User: The target is [ribosomal protein bS18]-alanine N-acetyltransferase from Clostridia bacterium.

Target sequence: MIQTVPFAPEHAVKAAALERICFSAPWSETELLASSALPNAIYISALCDGEFSGYAGMYTVQDEGEINNIAVFPDLRRRGVGGALVRALCDAGRAAGLRRLTLEVRASNGAALSLYEKNGFYRVGLRRGYYTAPKEDAVLLDKDL

Starting minibinder: MKLTPDELLARFRAEMTETFDQAGMDIDAFLAELRRQSPSPDPRALRRDFLRLFIKTYAGTRH

The two are predicted to dock like this:
Amino acid sequence: MIQTVPFAPEHAVKAAALERICFSAPWSETELLASSALPNAIYISALCDGEFSGYAGMYTVQDEGEINNIAVFPDLRRRGVGGALVRALCDAGRAAGLRRLTLEVRASNGAALSLYEKNGFYRVGLRRGYYTAPKEDAVLLDKDL
Amino acid sequence: MKLTPDELLARFRAEMTETFDQAGMDIDAFLAELRRQSPSPDPRALRRDFLRLFIKTYAGTRH
């Protein structure tokens, strides 16, 4: 069973471990705690059979949010955890009065593009050379809430 | 009825002062940079550019 809950301080240790698995420059436990506590932050944790399995976060201004990150332990990615996190961010955004969520995805990241498109996001543009290291275009995705 | 860019920037300042204080970021410098990078009068584009610049700046200040 996949459940989503607000990101809480007790999730930060495992979220930092997840960062170390997924990224060459991972956020620390302290950084995750500070980032998730900002007044305009909305962070969600996923629990799979009661076990922390991933998280996602976004930042808001006015009636809009931008998804900052979504991360799932690799061995749990095929179990629908990513989709549950995306839907929970949408639900939290609606509850907060947001009208739109937006994000950028590397053009080569077909898995992320598929995940968001299956959850009602649509392509609104392309920013050439947006990413560095390596240089790559960004696909811009929006969802109206 | 649509907000002008200056009206929207004033709302960003009013809304975001506490967040920027907690994030250790200078809101006046940030809004000036936003205006330079995002010249569009379109409020939707300006909000999106605000969030992108916020995430880029904040992540850069936090490692």
């Amino acid at each position: 069973m996949i459940q989503t809950v607000p990101f809480a301080p007790e999730h930060a240790v495992k979220a930092a471990a997840l960062e170390r698995i997924c990224f060459s420059a991972p956020w620390s436990e302290t950084e995750l705690l500070a980032s998730s506590a900002l007044p305009n932050a909305i962070y969600i944790s996923a629990l799979c059979d009661g076990e922390f399995s991933g998280y996602a976060g976004m930042y808001t201004v006015q009636d809009e949010g931008e998804i900052n990150n979504i991360a799932v332990f690799p061995d749990l990615r095929r179990r629908g955890v990513g989709g549950a996190l995306v839907r929970a961010l949408c639900d939290a955004g609606r509850a907060a009065g947001l009208r739109r969520l937006t994000l950028e995805v590397r053009a080569s990241n077909g898995a992320a593009l598929s995940l968001y498109e299956k959850n009602g996001f649509y392509r609104v543009g392309l920013r050439r050379g947006y990413y560095t290291a390596p240089k790559e275009d960004a696909v811009l995705l929006d969802k109206d809430l | 009825m649509k907000l002008t860019p200056d009206e929207l920037l004033a709302r960003f300042r009013a809304e975001m002062t506490e967040t920027f204080d907690q994030a250790g970021m200078d809101i006046d410098a940030f809004l000036a940079e936003l205006r330079r990078q995002s010249p569009s009068p379109d409020p939707r584009a300006l909000r999106r550019d605000f969030l992108r610049l916020f995430i880029k700046t904040y992540a850069g200040t936090r490692h």

All structures and binding outcomes here are computed predictions, not measurements.

What happens if the binder takes glutamate 15 to threonine, arginine 47 to asparagine and phenylalanine 54 to serine?

Advisor: The variant comes out far behind in the prediction, so the starting design remains the incumbent. There, Glu15 in helix 1 hydrogen-bonds to target Gln62, while in helix 3 Arg47 lies against target Gln62 and Glu64, and Phe54 against target Tyr59. The shorter replacements may fall short of these partners, but the variant has no reliable placement to confirm that.

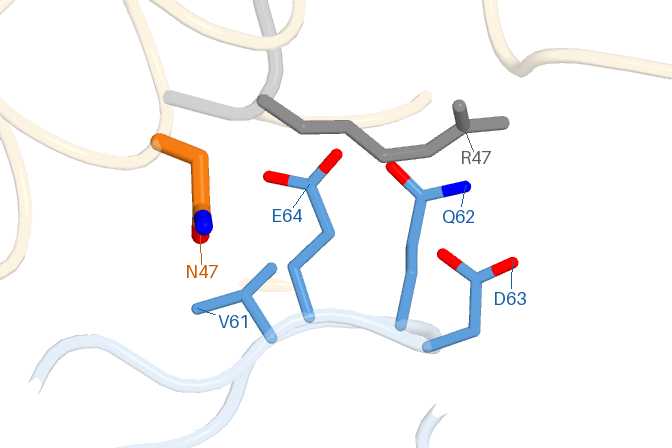
Arginine 47 to asparagine near target Val61 through Glu64, with the old side chain gray, the new one orange and target residues blue. Each close-up shows one of several predicted models, with close polar atoms joined by dashes; the description keeps to bonds found in a majority of the models.

User: What about arginine 47 to methionine with tyrosine 58 to alanine?

Advisor: It underperforms badly in silico, and its position on the target is uncertain. Tyr58, in helix 3, hydrogen-bonds to target Ser35 and rests against target Leu38. Alanine offers neither hydroxyl nor ring, a plausible cost, though the edit at 47 could also contribute.

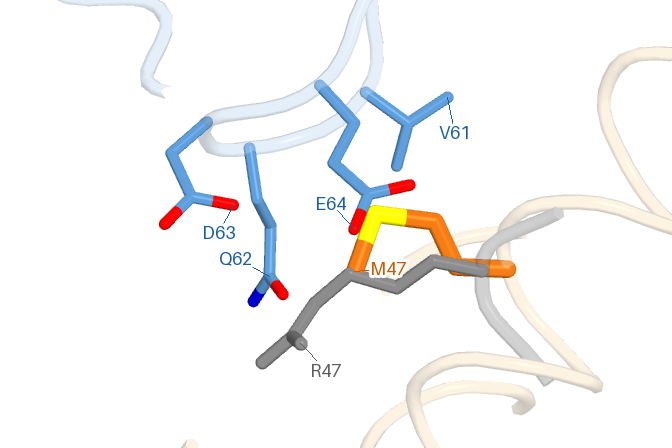
Arginine 47 to methionine beside target Val61 through Glu64.

User: And phenylalanine 54 to leucine with tyrosine 58 to histidine?

Advisor: This pair falls far behind in the prediction, with no dependable bound arrangement. The original rings cover target Tyr59, Ser35 and Leu38. Leucine and the more polar histidine may cover that patch less well.

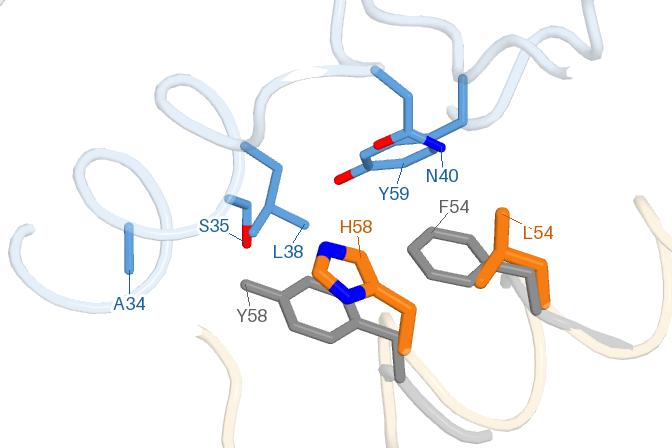
Tyrosine 58 to histidine and phenylalanine 54 to leucine, overlaid on the incumbent's pose near target Ser35, Leu38 and Tyr59.

User: How does threonine 19 to phenylalanine fare with arginine 52 to lysine?

Advisor: It underperforms by a wide margin in silico. In the incumbent, Thr19 sits against target Pro39, and Arg52 forms a salt bridge with target Glu104. Lysine keeps the charge, so crowding by the new ring is one possible explanation, but the modelled complex is too uncertain to say.

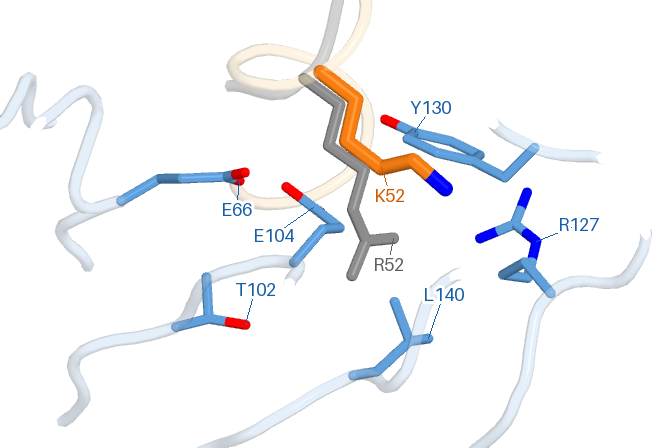
Arginine 52 to lysine, overlaid on the incumbent's pose near target Glu66, Glu104 and Arg127.

User: What of glutamate 15 to glycine, leucine 51 to tryptophan and arginine 62 to alanine?

Advisor: The prediction puts it far behind and cannot place it reliably. Leu51, in helix 3, nestles against the target strands carrying Tyr59 to Val61 and Glu64 to Glu66, where tryptophan may be too large. Glycine also removes the side chain that bonds to target Gln62. Arg62 only grazes target Glu31 to begin with.

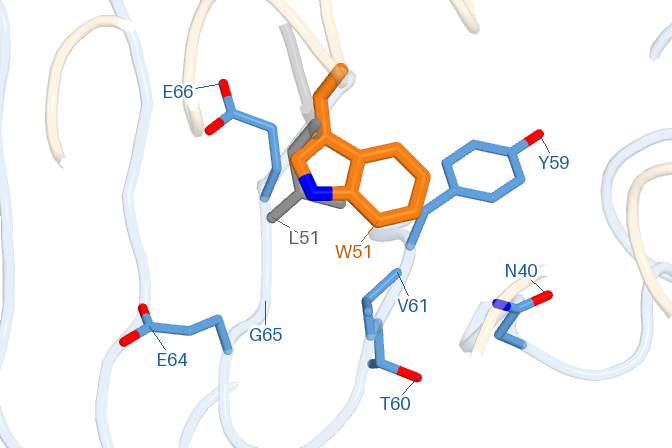
Leucine 51 to tryptophan among target Tyr59, Val61, Gly65 and Glu66.

User: What about glutamate 18 to leucine with arginine 47 to glycine?

Advisor: This variant outperforms the start in silico and becomes the incumbent, carrying both edits forward. Leu18 meets target Pro39 as glutamate does, and a nonpolar side chain plausibly suits that ring better. Gly47 gives up arginine's packing and only brushes target Val61 and Glu64. Elsewhere, binder Arg11 reaches target Gln62, Glu15 meets target Val61, and Gln22 bonds to the backbone of target Ala37, while Arg44 loses its salt bridge to target Asp144. Neither edit can be credited alone.

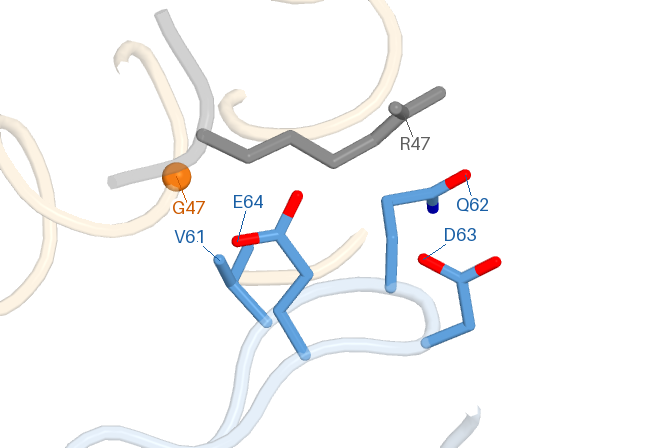
Arginine 47 to glycine beside target Val61 through Glu64.

User: And glutamate 15 to asparagine, glutamine 22 to glutamate and glycine 47 to leucine?

Advisor: They leave the design far behind the new incumbent in the prediction. Asn15 loses the hydrogen bonds to target Gln62, and Glu22 lies against target Pro39 without the bond to target Ala37. Leu47 restores packing with target Gln62 and Glu64, but binder Leu51 loses target Tyr59. The lost contacts may outweigh the added ones.

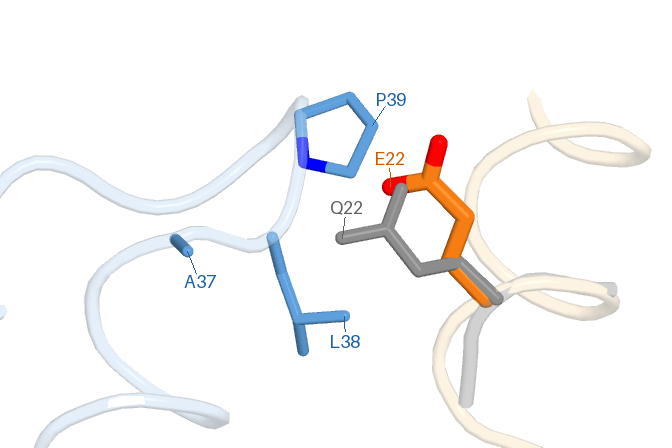
Glutamine 22 to glutamate near target Ala37, Leu38 and Pro39.

User: How about glycine 47 to valine with leucine 51 to tryptophan?

Advisor: In silico it underperforms heavily, with no trustworthy docking. Both edits add bulk near target Val61. Tryptophan again may overfill Leu51's site on the target strands, although valine's contribution cannot be separated.

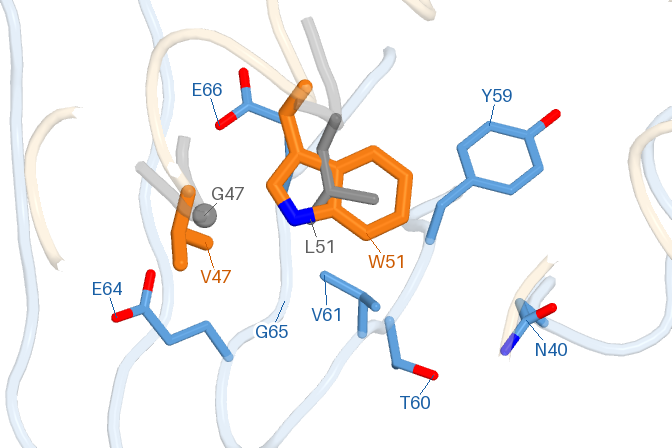
Leucine 51 to tryptophan and glycine 47 to valine near target Tyr59, Val61 and Glu64.

User: What do arginine 44 to tryptophan and leucine 51 to threonine do?

Advisor: The variant lands far behind in the prediction, its placement unresolved. The incumbent's Arg44 has a backbone hydrogen bond with target Arg100, which a new side chain need not break. Threonine is smaller and more polar than Leu51 and may underfill the site by target Val61 and Gly65.

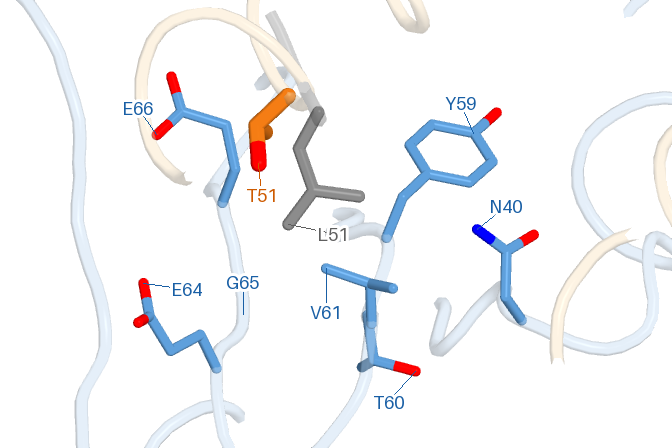
Leucine 51 to threonine, overlaid on the incumbent's pose near target Tyr59, Val61 and Gly65.

User: And glutamate 15 to alanine with arginine 52 to alanine?

Advisor: That combination sharply underperforms in silico and yields no credible complex. Alanine cannot reproduce Glu15's hydrogen bonds to target Gln62, or the salt bridges that the incumbent's Arg52 makes with target Glu66 and Glu104. This variant alone cannot tell which loss matters.

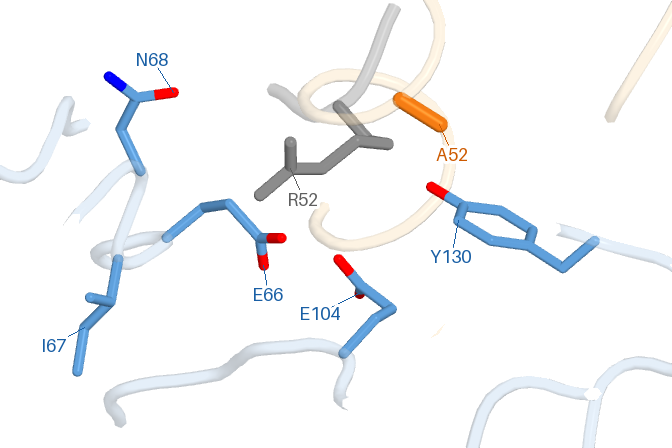
Arginine 52 to alanine, overlaid on the incumbent's pose near target Glu66, Glu104 and Tyr130.

User: What about arginine 44 to methionine, leucine 51 to glutamate and phenylalanine 54 to tryptophan?

Advisor: It comes out far behind in the prediction. Glu51 would put a negative charge in leucine's site near target Glu64 and Glu66, and Trp54 could crowd phenylalanine's partners, target Leu38 and Tyr59. Without a settled pose these are inferences, and the fate of the backbone bond to target Arg100 is unknown.

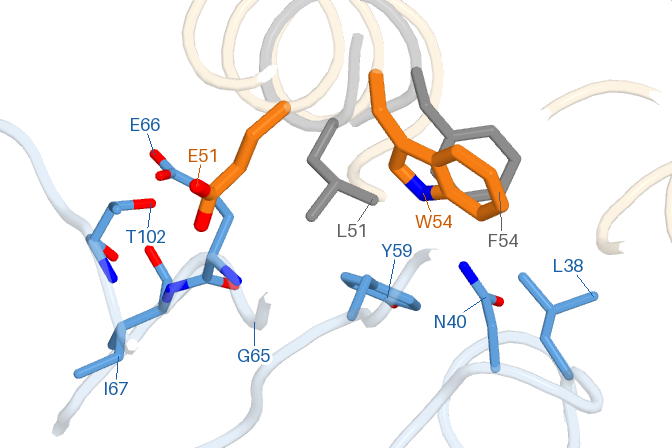
Leucine 51 to glutamate and phenylalanine 54 to tryptophan, overlaid on the incumbent's pose near target Leu38, Tyr59 and Glu66.

User: How do arginine 11 to asparagine, phenylalanine 50 to tyrosine and isoleucine 55 to phenylalanine fare?

Advisor: Together they underperform severely in silico, leaving the binding geometry unclear. In the incumbent, Arg11 touches target Gln62, Phe50 covers target Val61, and Ile55 fits against target Tyr59, Glu66 and Asn68. Shorter reach, an added hydroxyl or a bulkier ring could each disturb that fit.

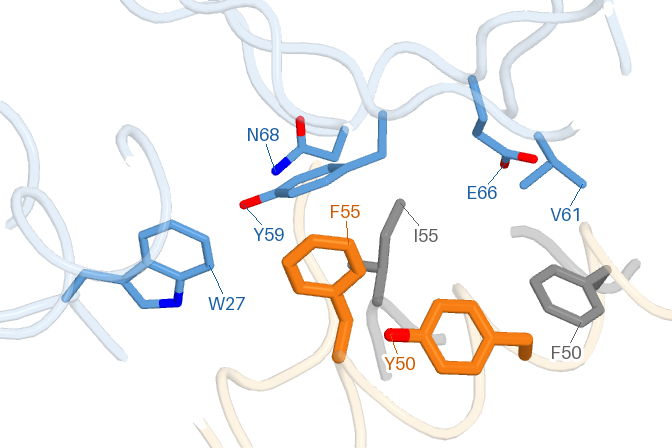
Isoleucine 55 to phenylalanine and phenylalanine 50 to tyrosine near target Tyr59, Val61 and Asn68.

User: And glutamine 22 to tyrosine with phenylalanine 54 to leucine?

Advisor: The prediction leaves this variant far behind, without a convincing placement. Tyrosine may not preserve Gln22's bond to the backbone of target Ala37, and leucine again removes the aromatic partner of target Tyr59.

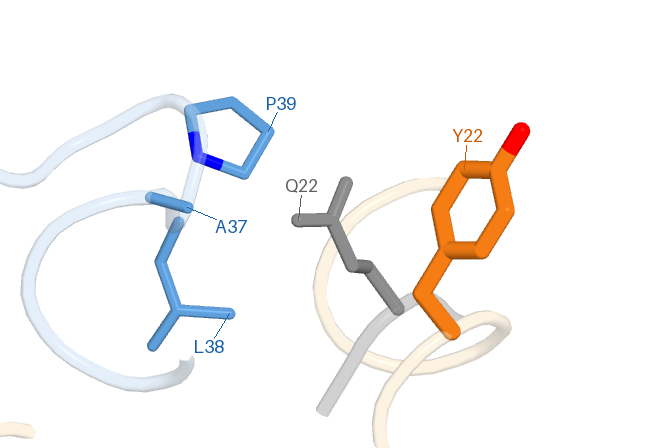
Glutamine 22 to tyrosine, overlaid on the incumbent's pose near target Ala37, Leu38 and Pro39.

User: What of glycine 47 to lysine, arginine 52 to alanine and alanine 59 to arginine?

Advisor: It comes out ahead in the prediction, and all three edits join Leu18 in the new incumbent. Lys47 extends along target Gln62 and Glu64 and forms a salt bridge with target Asp63, suiting that acidic turn. Where Ala59 only skims target Trp27, Arg59 hydrogen-bonds to target Asn68, including its backbone. Ala52 gives up the salt bridges to target Glu66 and Glu104 but has a backbone hydrogen bond with that same Glu66.

No edit is isolated, but Arg52 is dispensable in this setting. That hints that losing Glu15 hurts the earlier double-alanine variant, unless Lys47 and Arg59 simply compensate here.

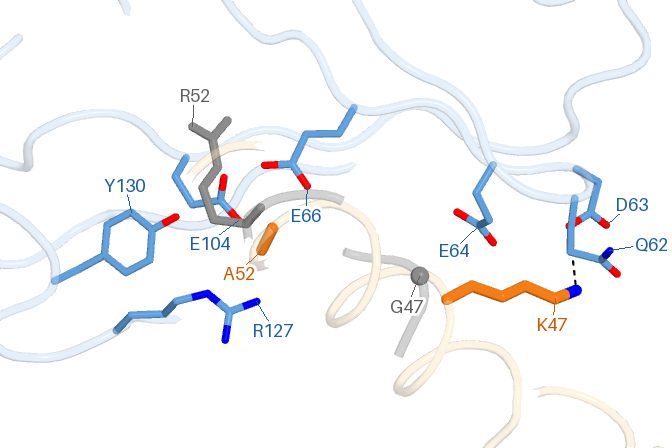
Arginine 52 to alanine and glycine 47 to lysine near target Asp63, Glu64, Glu66 and Glu104.

User: How about arginine 48 to tyrosine, isoleucine 55 to leucine and tyrosine 58 to phenylalanine?

Advisor: This set greatly underperforms the incumbent in silico. Tyr48 trades a salt bridge with target Asp142 for packing against target Thr102 and Leu140. Phe58 loses the hydrogen bond to target Ser35 and contact with target Trp27, while Leu55 keeps isoleucine's partners. Backbone bonds from binder Ala52 to target Glu66 and binder Arg59 to target Asn68 also disappear, so lost polar contacts are a plausible cause.

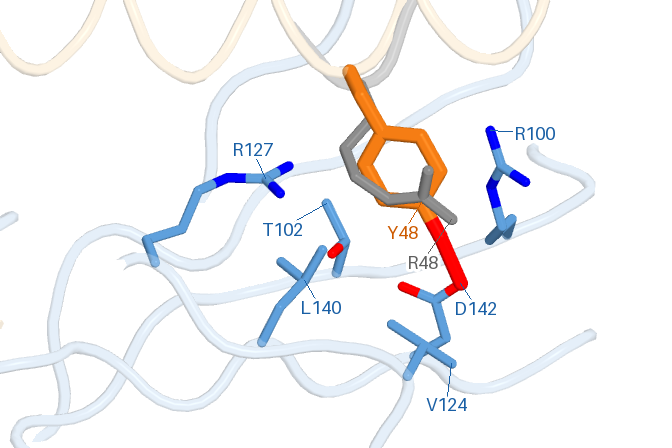
Arginine 48 to tyrosine near target Arg100, Thr102, Leu140 and Asp142.

User: And aspartate 49 to asparagine with histidine 63 to asparagine?

Advisor: The variant is about level in the prediction, so the incumbent stays. Asn49 replaces a salt bridge to target Arg127 with a hydrogen bond, suggesting that the charge is not essential. At the binder's tail, residue 63 has only marginal contact with target Glu31 either way.

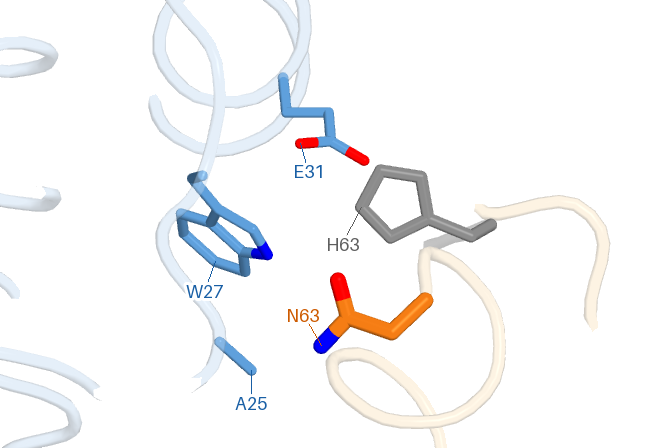
Histidine 63 to asparagine near target Ala25, Trp27 and Glu31.

User: What about glutamate 15 to isoleucine, leucine 51 to phenylalanine and isoleucine 55 to leucine?

Advisor: It ends up far behind in the prediction. Ile15 still touches target Gln62 but loses the hydrogen bonds. Phe51 keeps most of leucine's neighbors, except target Tyr59, and Leu55 has the same partners as before. Binder Arg62 gains a salt bridge with target Glu19, apparently too little to offset these and other lost contacts.

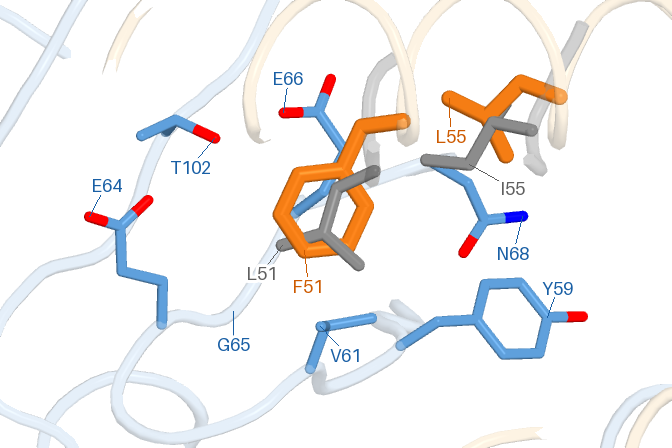
Leucine 51 to phenylalanine and isoleucine 55 to leucine near target Tyr59, Val61, Glu66 and Asn68.

User: How do methionine 16 to glutamine, arginine 48 to glutamate and phenylalanine 54 to methionine fare?

Advisor: They underperform by a large margin in silico, and no reliable complex emerges. Glu48 could repel target Asp142, arginine's salt-bridge partner. Gln16 brings polarity where methionine meets target Asn40 and Val61, and Met54 removes the ring beside target Tyr59. Any of these might contribute.

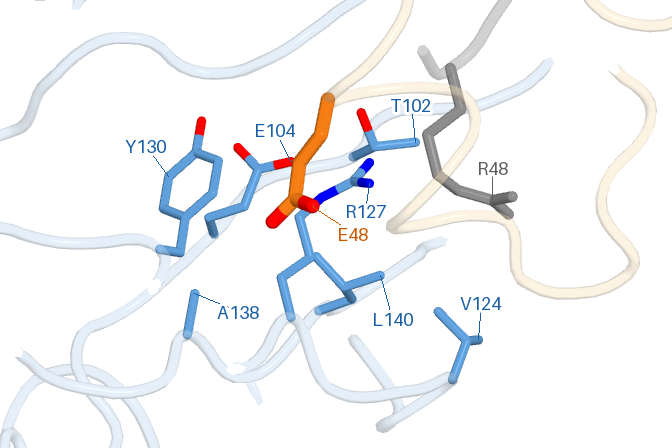
Arginine 48 to glutamate, overlaid on the incumbent's pose near target Thr102, Glu104, Arg127 and Leu140.

User: Which design is best overall, and what does this target want from a binder?

Advisor: The best is the incumbent: MKLTPDELLARFRAEMTLTFDQAGMDIDAFLAELRRQSPSPDPRALKRDFLALFIKTYRGTRH

It carries glutamate 18 to leucine, arginine 47 to lysine, arginine 52 to alanine and alanine 59 to arginine. It far outperforms the start in silico, with a confidently predicted interface.

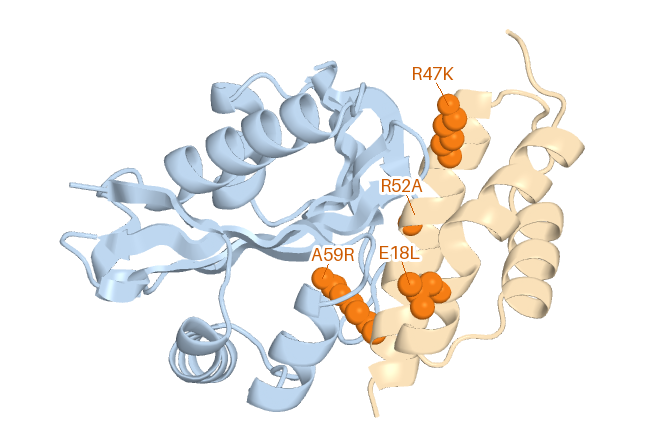
The whole final complex, with the target pale blue, the binder pale orange and side chains that differ from the start as orange spheres.

The predictions favor a nonpolar center against the target strands around Tyr59, Val61 and Gly65: a medium-sized leucine at binder position 51, flanked by Phe50, Phe54 and Ile55. From helix 1, Phe12 and Met16 help cover target Val61, while Leu18 and the compact Thr19 meet target Pro39.

Around that center, they favor matched polar groups: Glu15 bonding to target Gln62, Tyr58 to target Ser35 and Arg59 to target Asn68, with the positive Lys47 and Arg48 facing target Asp63 and Asp142. Alanine serves at binder position 52 in this combination, and positions 49 and 63 tolerate asparagine.

They disfavor variants that put an aromatic, polar or charged residue at binder position 51, replace Phe54, strip the hydrogen bonds at 15 or 58, or remove the positive charge at 48. Every variant combines edits, so each of these preferences remains an inference.